# Recognition of a DUF2237 protein by a helical minibinder

The target is a bacterial protein containing a DUF2237 domain. Its binding site consists mostly of loops, where aromatic side chains lie among polar groups and accessible backbone.

Target sequence: MPVVRQTPGRQSKQMPSQQQEQKPVGQGDLNVLGGALEGCSCEPMTGWFRDGLCRTDPSDLGQHSVCCVMSERFLNYSKAQGNDLSTPVPEFGFTGLKPGDHWCVCAPRWKQAYDDGMAPPVRLEATEHTTLQVIPLDILKSHAHQGIS

The starting binder has 63 residues: MDKKTIKKYVEIIHEYGQSSLQQYVRGILDDSLSIEELKELKKEYPGEPSQKVFSSLLKEKER

In silico complex, binder last:
């Protein structure tokens, strides 16, 4: 049974931020644009907390914070670099990613891909704000995904 | 969960190159282990990466 916990308790108790500009009240996960972090993917289920969000914490040494749209190009590159995202791992219920899937990619792995000219598109609204400690915003924006979703 | 499987998952947590499979391992441990079992594992596996993961899981479960 591939039941994955939804994000029942992460920062959901935060008072609504209304319709105003995002304010840093020490609450909730923020994206790299300063807004509330959007979901990345629940099918396939992704995220360090297995809740579809690319949120992270100090125990996440990989920093699974960058919501990416998979391309065949990136998947082949990633496999060649020792981060195989394509091959199923039945033991974990991982069926492998396909082009078009969204996934929380490790920030250093995205940066590596960018340095090699192979970085996948990024969903900025679903990319967690501490990513900016590793990857400048202008670089992320240059790879912003333009699709509907 | 038997000891061989736990050792394998701890090795994935420590994997050089920060494999994306680490997020799966965290989830499996969260689903499979009790607070008491996690406390025992912290005693058995003192390495920094796994210590942080076990502490994070305990914090979530005790919240």
């Amino acid at each position: 049974m591939p039941v994955v916990r939804q994000t029942p308790g992460r920062q959901s108790k935060q008072m609504p931020s209304q319709q105003q500009e995002q304010k840093p009240v020490g609450q909730g996960d923020l994206n790299v644009l300063g807004g509330a972090l959007e979901g990345c993917s629940c099918e396939p289920m992704t995220g360090w907390f297995r809740d579809g969000l690319c949120r992270t914490d100090p125990s996440d040494l990989g920093q699974h914070s960058v919501c990416c749209v998979m391309s065949e190009r990136f998947l082949n590159y990633s496999k060649a670099q020792g981060n195989d995202l394509s091959t199923p791992v039945p033991e974990f219920g991982f069926t492998g990613l396909k082009p078009g899937d969204h996934w929380c990619v490790c920030a250093p792995r995205w940066k590596q891909a960018y340095d090699d000219g192979m970085a996948p598109p990024v969903r900025l609204e679903a990319t967690e704000h501490t990513t900016l400690q590793v990857i400048p915003l202008d670089i992320l924006k240059s790879h912003a995904h333009q699709g509907i979703s | 969960m038997d000891k061989k499987t736990i050792k394998k998952y701890v090795e994935i947590i420590h994997e050089y190159g920060q494999s994306s499979l680490q997020q799966y391992v965290r989830g499996i441990l969260d689903d499979s282990l009790s607070i008491e079992e996690l406390k025992e594992l912290k005693k058995e596996y003192p390495g920094e990466p796994s210590q942080k993961v076990f502490s994070s899981l305990l914090k979530e479960k005790e919240r």

At the outset, binder helix 2 lies across the target's Trp48, Phe49, Phe92, Phe94 and Trp103. Helix 1 meets target Glu91 and Phe92, while helix 4 reaches the target loop around Ser59. All structures and outcomes here express a computational model's assessment of the interface, and none comes from an experiment. Each step mutates the running best binder and is compared with it.

## Helix 2 and its flanking contacts

Step 1, Gln18Met + Arg63Pro, leaves predicted affinity essentially unchanged. In the binder loop before helix 2, Gln18 rests against target Gly62, whereas methionine only grazes target Asn83. Binder Gln23 gains contacts with target His64 and Cys104, perhaps offsetting the loss, and the binder's terminal residue has no lasting partner in either form. The starting design remains the running best.

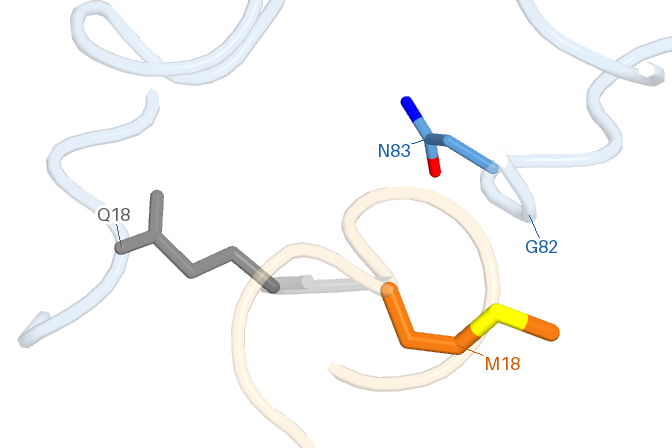
Gln18Met near target Gly82 and Asn83, with the old binder laid onto the new pose, the old side chain gray, the new one orange and target residues blue. The close-ups each come from a single predicted structure, whose polar contacts are dashed; the text follows the consensus of the predictions, so the two can differ.

In step 2, Tyr9Glu + Ile12Phe, predicted affinity is much lower. Both original helix 1 residues press against target Phe92, and the variant has no reliable placement. A charge beside that ring could be unfavorable, as could a bulkier neighbor.

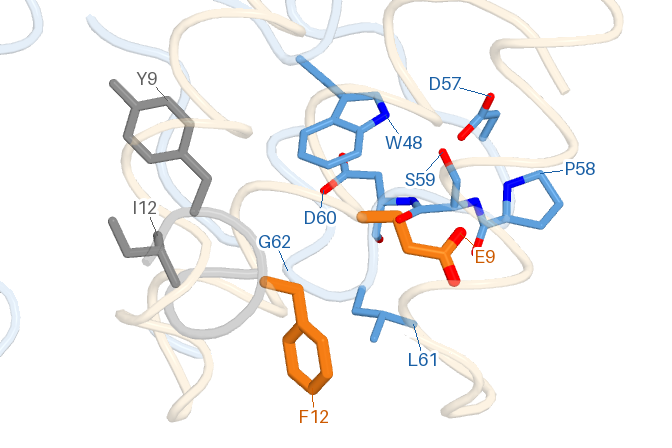
Tyr9Glu + Ile12Phe laid onto the earlier pose, with target Trp48 and Asp57 through Gly62.

Step 3 combines Ser20Ile + Gln23His + Ser56His and lowers predicted affinity. On binder helix 2, Ser20 makes a backbone hydrogen bond to target Asn83, and Gln23 bonds to target Thr46, Gly47 and Arg50. Helix 4's Ser56 bonds to target Asp57 and Ser59. The variant's pose is uncertain, possibly because rigid histidine rings cannot reproduce these polar contacts.

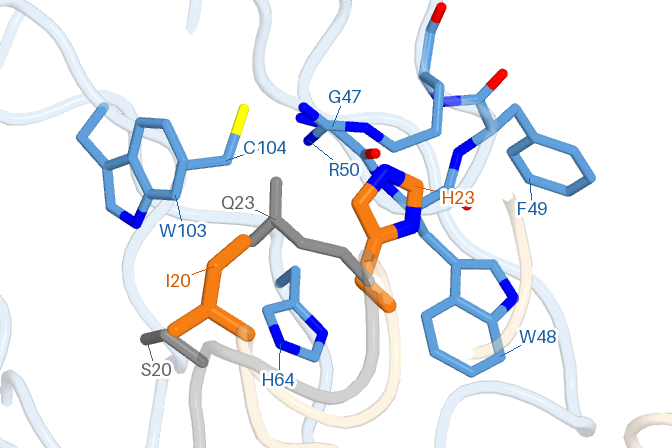
Ser20Ile + Gln23His laid onto the earlier pose, with target Gly47, Arg50, His64 and Trp103.

With Gln23Tyr + Asp30Gln + Asp31Leu, step 4 gives far lower predicted affinity. No dependable pose emerges. Neither helix 2 aspartate has a steady target partner, so suspicion falls on binder position 23, where a large ring replaces an amide that both donates and accepts hydrogen bonds.

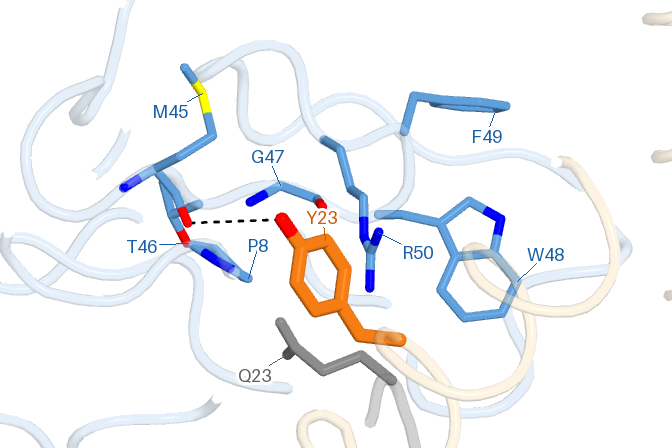
Gln23Tyr with target Thr46, Gly47, Trp48 and Arg50.

Step 5, Leu21Val + Arg26Val + Gly27Asp, also lowers predicted affinity sharply. Binder Leu21 ordinarily meets target Phe92 and Phe94, binder Arg26 lies along target Trp48 and Phe49, and binder Gly27 just reaches target Arg50. Valine is short and a poor helix former, which may explain why this variant cannot be placed with confidence.

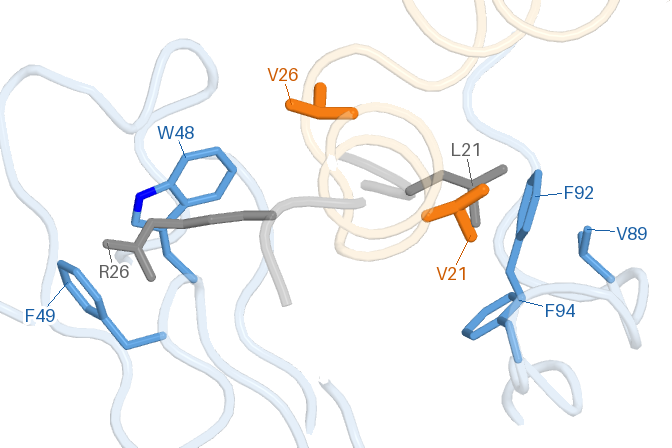
Leu21Val + Arg26Val with target Trp48, Phe49, Phe92 and Phe94.

Step 6 introduces Ser20Asn + Pro49Gly, and predicted affinity is higher. Binder Asn20 keeps the backbone bond to target Asn83 and extends to target Leu85, plausibly filling space that serine leaves empty. On helix 4, glycine gives up proline's contact with target Leu61, which binder His14 now touches. The salt bridge from binder Lys8 to target Glu91 disappears. Neither mutation is tested alone, and both enter the running best.

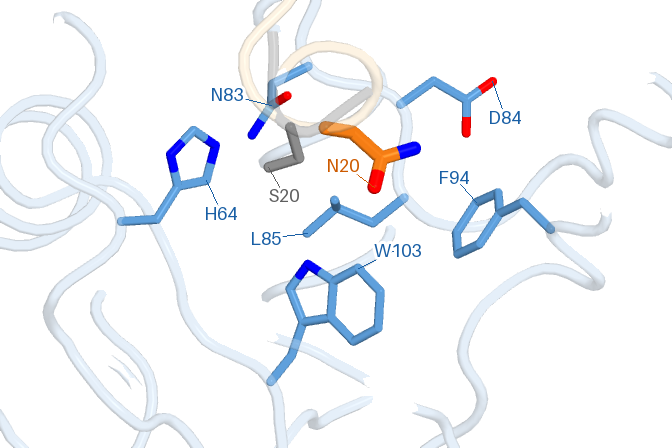
Ser20Asn with target Asn83, Leu85, Phe94 and Trp103.

## The aromatic patches at target Phe92 and Trp48

For step 7, Tyr9Phe + Tyr16Val + Val53His, predicted affinity is much lower. Binder Tyr9, beside target Phe92, loses only its hydroxyl, while the binder's loop residue Tyr16 loses the side chain that meets target Pro108. Helix 4's Val53, which skims target Ser59, becomes larger and more polar. Without a trustworthy pose, the cause remains open.

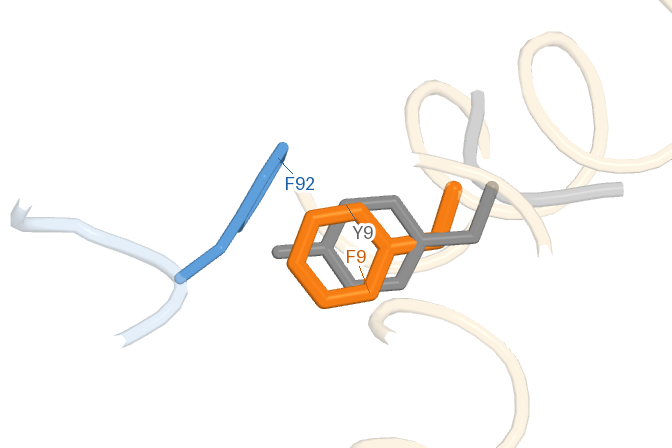
Tyr9Phe beside target Phe92.

Val25Arg + Lys52Leu, in step 8, greatly lowers predicted affinity. Binder Val25 belongs to the nonpolar cluster around target Phe92, and helix 4's Lys52 leans on target Ser59. The new arrangement is unresolved, but forcing a long, charged arginine into that cluster is a plausible cost.

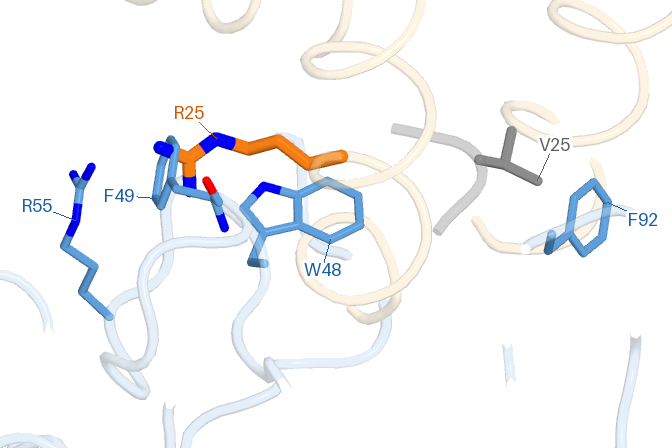
Val25Arg laid onto the earlier pose, with target Trp48, Phe49, Arg55 and Phe92.

Step 9 makes Gly17Leu + Arg26His, and predicted affinity is again far lower. The contacts do not explain this. Binder Leu17 retains the backbone bond to target Arg109, and binder His26 stays against target Trp48 and Phe49, even adding a bond to the Trp48 backbone. The binder loop may need glycine's conformational freedom, or the target's rings may prefer arginine's positive charge.

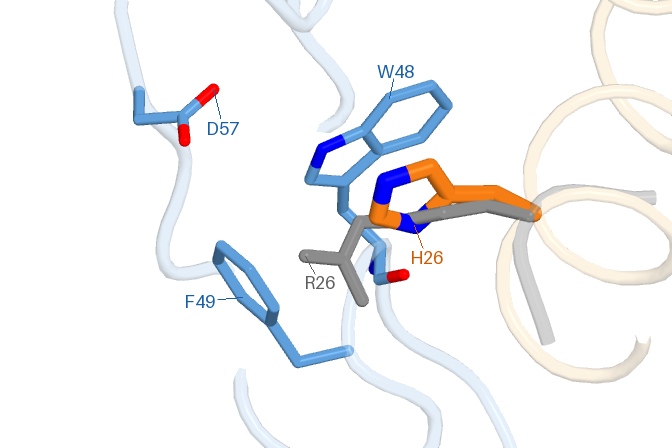
Arg26His with target Trp48, Phe49 and Asp57.

In step 10, Tyr9Ala + Tyr24Leu yields much lower predicted affinity. Binder Ala9 no longer reaches target Phe92. Binder Tyr24 spans target Arg50, Phe92, Phe94 and Trp103, but its replacement meets only Phe94, and the pose shifts. Removing both rings may leave too little surface to hold target Phe92.

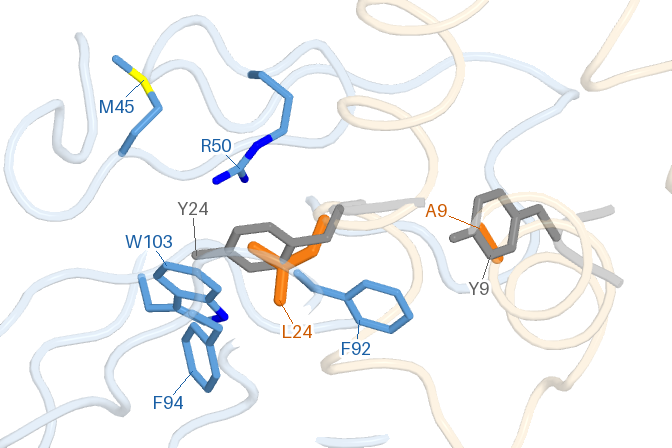
Tyr9Ala + Tyr24Leu with target Arg50, Phe92, Phe94 and Trp103.

Step 11 pairs Tyr24Leu + Asp30Lys, giving higher predicted affinity. With binder Tyr9 present, Leu24 fits against both Phe92 and Phe94 of the target. Farther along helix 2, Lys30 bonds to the backbone of target Phe49, where aspartate has no steady contact. Lysine offers more reach and a donor suited to a carbonyl oxygen. Binder Gln18 also settles against target Gly62, Cys106 and Pro108. Both mutations join the running best. Leucine is evidently tolerated, suggesting that the loss in step 10 depends on removing Tyr9.

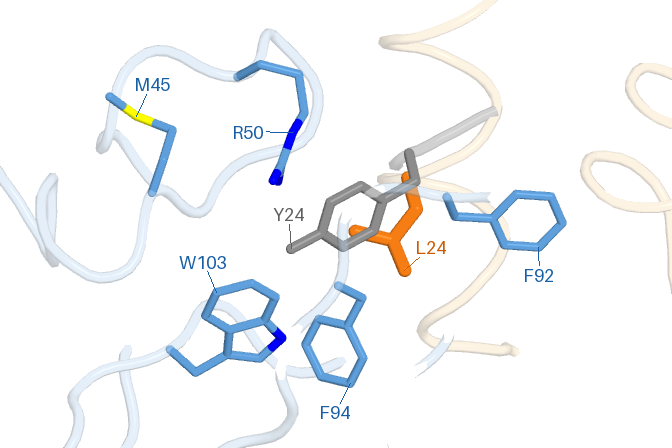
Tyr24Leu with target Met45, Arg50, Phe92, Phe94 and Trp103.

## The start of helix 2, near target His64 and Asn83

Step 12, Asn20Ile + Gly27Tyr + Glu60Gly, makes predicted affinity far lower. In the running best, binder Asn20 hydrogen-bonds to target Trp103, which an isoleucine side chain cannot do. The variant also adds bulk near target Arg50 and removes the helix 4 side chain that touches target Phe49. Any of these could account for its uncertain placement.

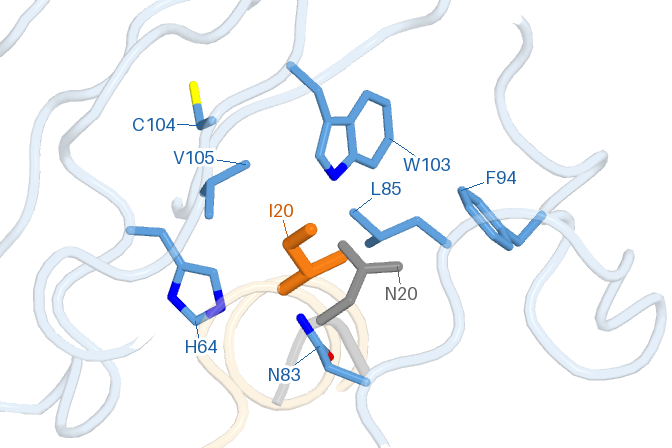
Asn20Ile laid onto the earlier pose, with target Asn83, Leu85 and Trp103.

After Ser19His + Gln22His in step 13, predicted affinity is lower. Binder His19 keeps the backbone bond to target His64 and adds a bond to target Asn83, but binder His22 only brushes target His64 and Trp48. Binder Asn20 trades target Trp103 for other neighbors, and binder Tyr9 leaves target Phe92. The added contacts appear not to repay those displaced.

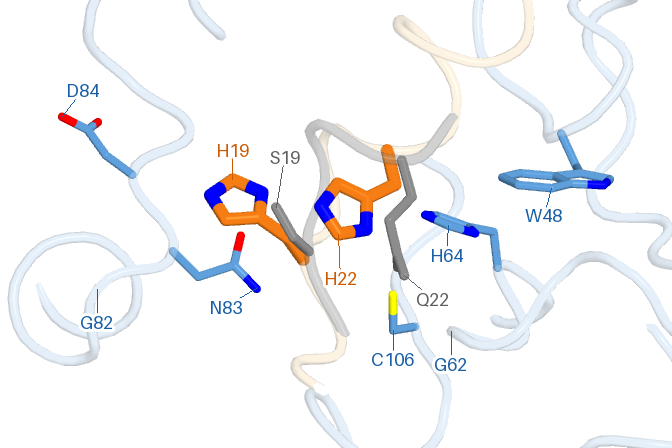
Ser19His + Gln22His with target Trp48, His64 and Asn83.

Step 14 brings Gln23Pro + Arg26Ile and a steep fall in predicted affinity. Binder Gln23 bonds to target Thr46 and Arg50 and to the target backbone at Gly47 and Cys104. Proline cannot supply this network and tends to break helices, while isoleucine lacks arginine's reach along target Trp48 and Phe49. The variant finds no convincing pose.

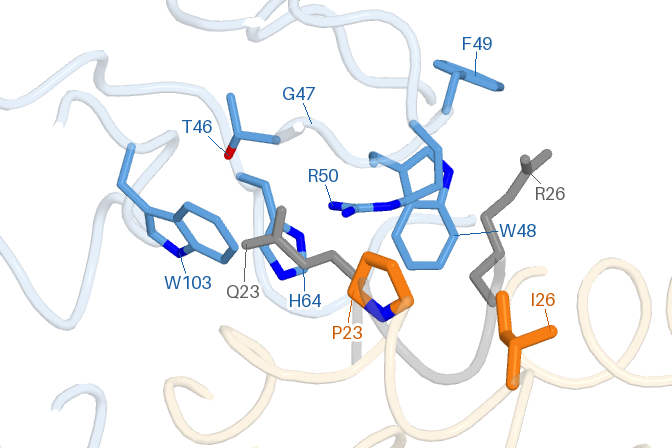
Gln23Pro + Arg26Ile with target Thr46 through Arg50, His64 and Trp103.

Leu21Val + Gln22Asn, step 15, lowers predicted affinity. Both helix 2 side chains shorten: binder residue 21 moves from target Phe92 to Phe94, and residue 22 exchanges firm contact with target His64 for glancing contact with it and Trp48. Binder Asn20 also loses its bond to target Trp103, consistent with a looser fit.

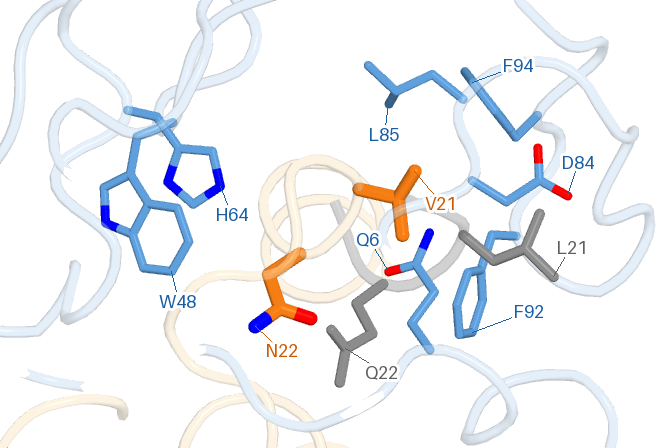
Leu21Val + Gln22Asn with target Trp48, His64, Phe92 and Phe94.

In step 16, His14Glu + Gln22Thr + Arg63Gln, predicted affinity is much higher. Binder Thr22 rests on target Trp48 instead of His64, and its methyl group may suit the indole surface. On helix 1, Glu14 gives up histidine's contact with target Leu61, while the binder's terminal residue still has no steady partner. Binder Gly17 gains a backbone-to-backbone bond with target Gly62, and binder Val53 returns to target Trp48. Threonine offers the most direct explanation, although its effect is not isolated. All three mutations pass into the running best.

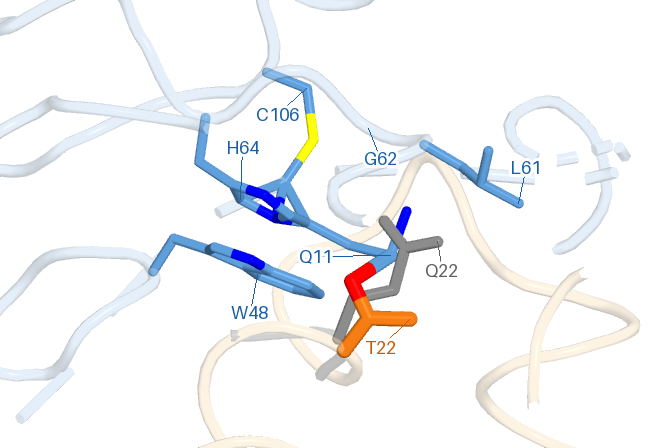
Gln22Thr with target Trp48, Leu61, Gly62 and His64.

Step 17, Ser19Asp + Asn20Gln, gives lower predicted affinity. The binder loses Ser19's backbone bond to target His64 and Asn20's hold on target Asn83, Leu85 and Trp103. Both replacements scarcely reach the target, and the pose shifts, separating binder Thr22 from target Trp48. Glutamine preserves the amide but may carry it too far out.

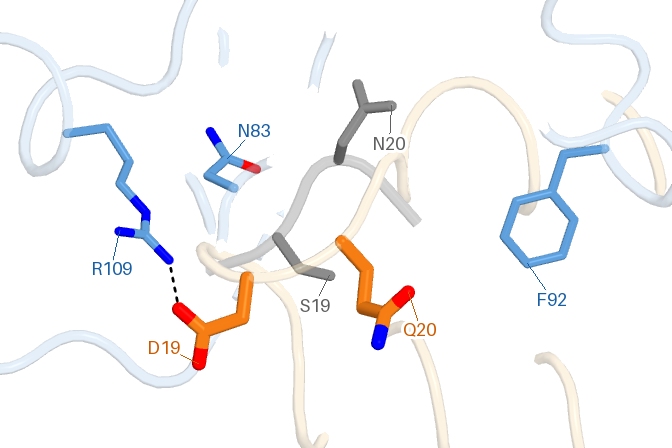
Ser19Asp + Asn20Gln, with the old binder laid onto the new pose, near target Asn83, Phe92 and Arg109.

With Ser19Asp + Asn20Val + Leu24Ala in step 18, predicted affinity is far lower. In a shifted pose, binder Asp19 engages target His64, Asn83, Val105 and Cys106. However, binder Val20 touches target Trp103 without hydrogen bonding, and binder Ala24 loses target Phe94. The binder loop also leaves target Gly62. These losses, perhaps with the cost of burying aspartate's charge, seem to outweigh the gains.

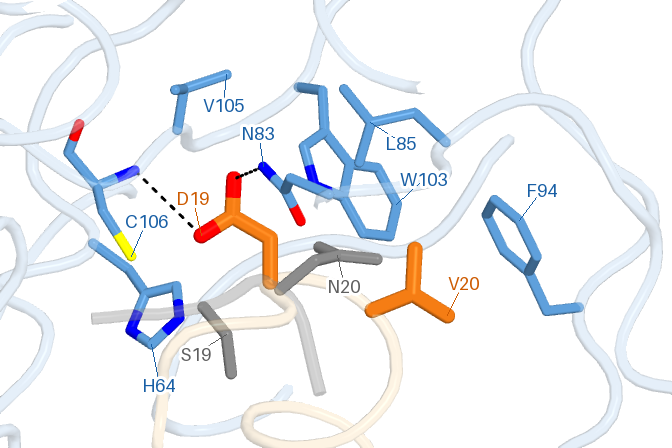
Ser19Asp + Asn20Val with target His64, Asn83, Leu85, Trp103 and Cys106.

Step 19 makes Ser19Ala + Leu24Val, and predicted affinity is lower. Binder Ala19 lacks the backbone bond to target His64, and binder Val24 keeps target Phe92 but exchanges Phe94 for Trp103. Binder Asn20 loses its hold on that tryptophan, suggesting that small side-chain changes can unsettle a neighbor.

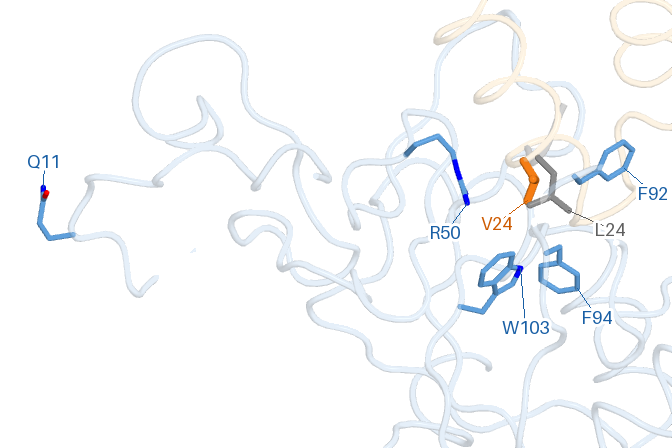
Leu24Val with target Arg50, Phe92, Phe94 and Trp103.

## The interface as a whole

The best design overall comes from step 16 and differs from the start by His14Glu + Ser20Asn + Gln22Thr + Tyr24Leu + Asp30Lys + Pro49Gly + Arg63Gln. Its predicted affinity is much higher than the starting binder's, and its interface is modelled with confidence.

Final sequence: MDKKTIKKYVEIIEEYGQSNLTQLVRGILKDSLSIEELKELKKEYPGEGSQKVFSSLLKEKEQ

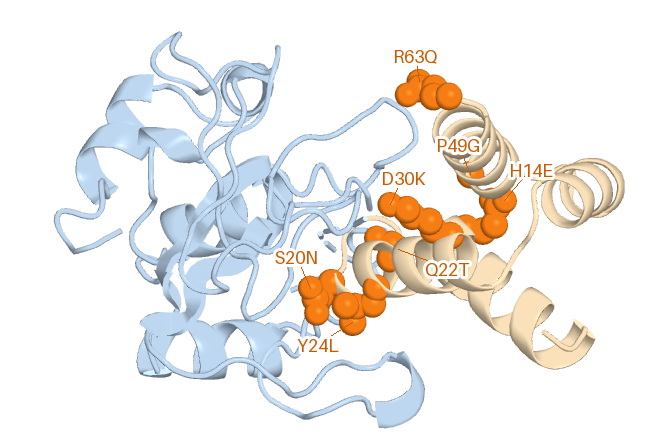
The final complex, with the target pale blue, the binder pale orange and side chains that differ from the start as orange spheres.

The predictions favor a binder that covers the target's aromatic patches and places well-fitted amides between them. Binder Tyr9, Ile12, Leu21, Leu24, Val25 and Ile28 give target Phe92 a largely nonpolar surround. Compact Thr22 and Val53 of the binder meet target Trp48, alongside the long, cationic Arg26. In between, binder Gln23 bonds into the target's Thr46 to Arg50 loop, and binder Asn20 links target Asn83 and Trp103.

At the edges, the favored binder keeps small Gly17 and Ser19 for backbone hydrogen bonds, Ser56 for target Asp57 and Ser59, and Lys8 and Lys30 for target Glu91 and the Phe49 backbone, respectively.

Because the mutations come in groups, advice on single positions remains inference. The predictions disfavor combinations that replace binder Tyr9, Asn20, Gln23 or Arg26, shorten Leu21 or Leu24, or put charge into the cluster around target Phe92. They favor new contacts that leave the aromatic packing and central hydrogen bonds in place.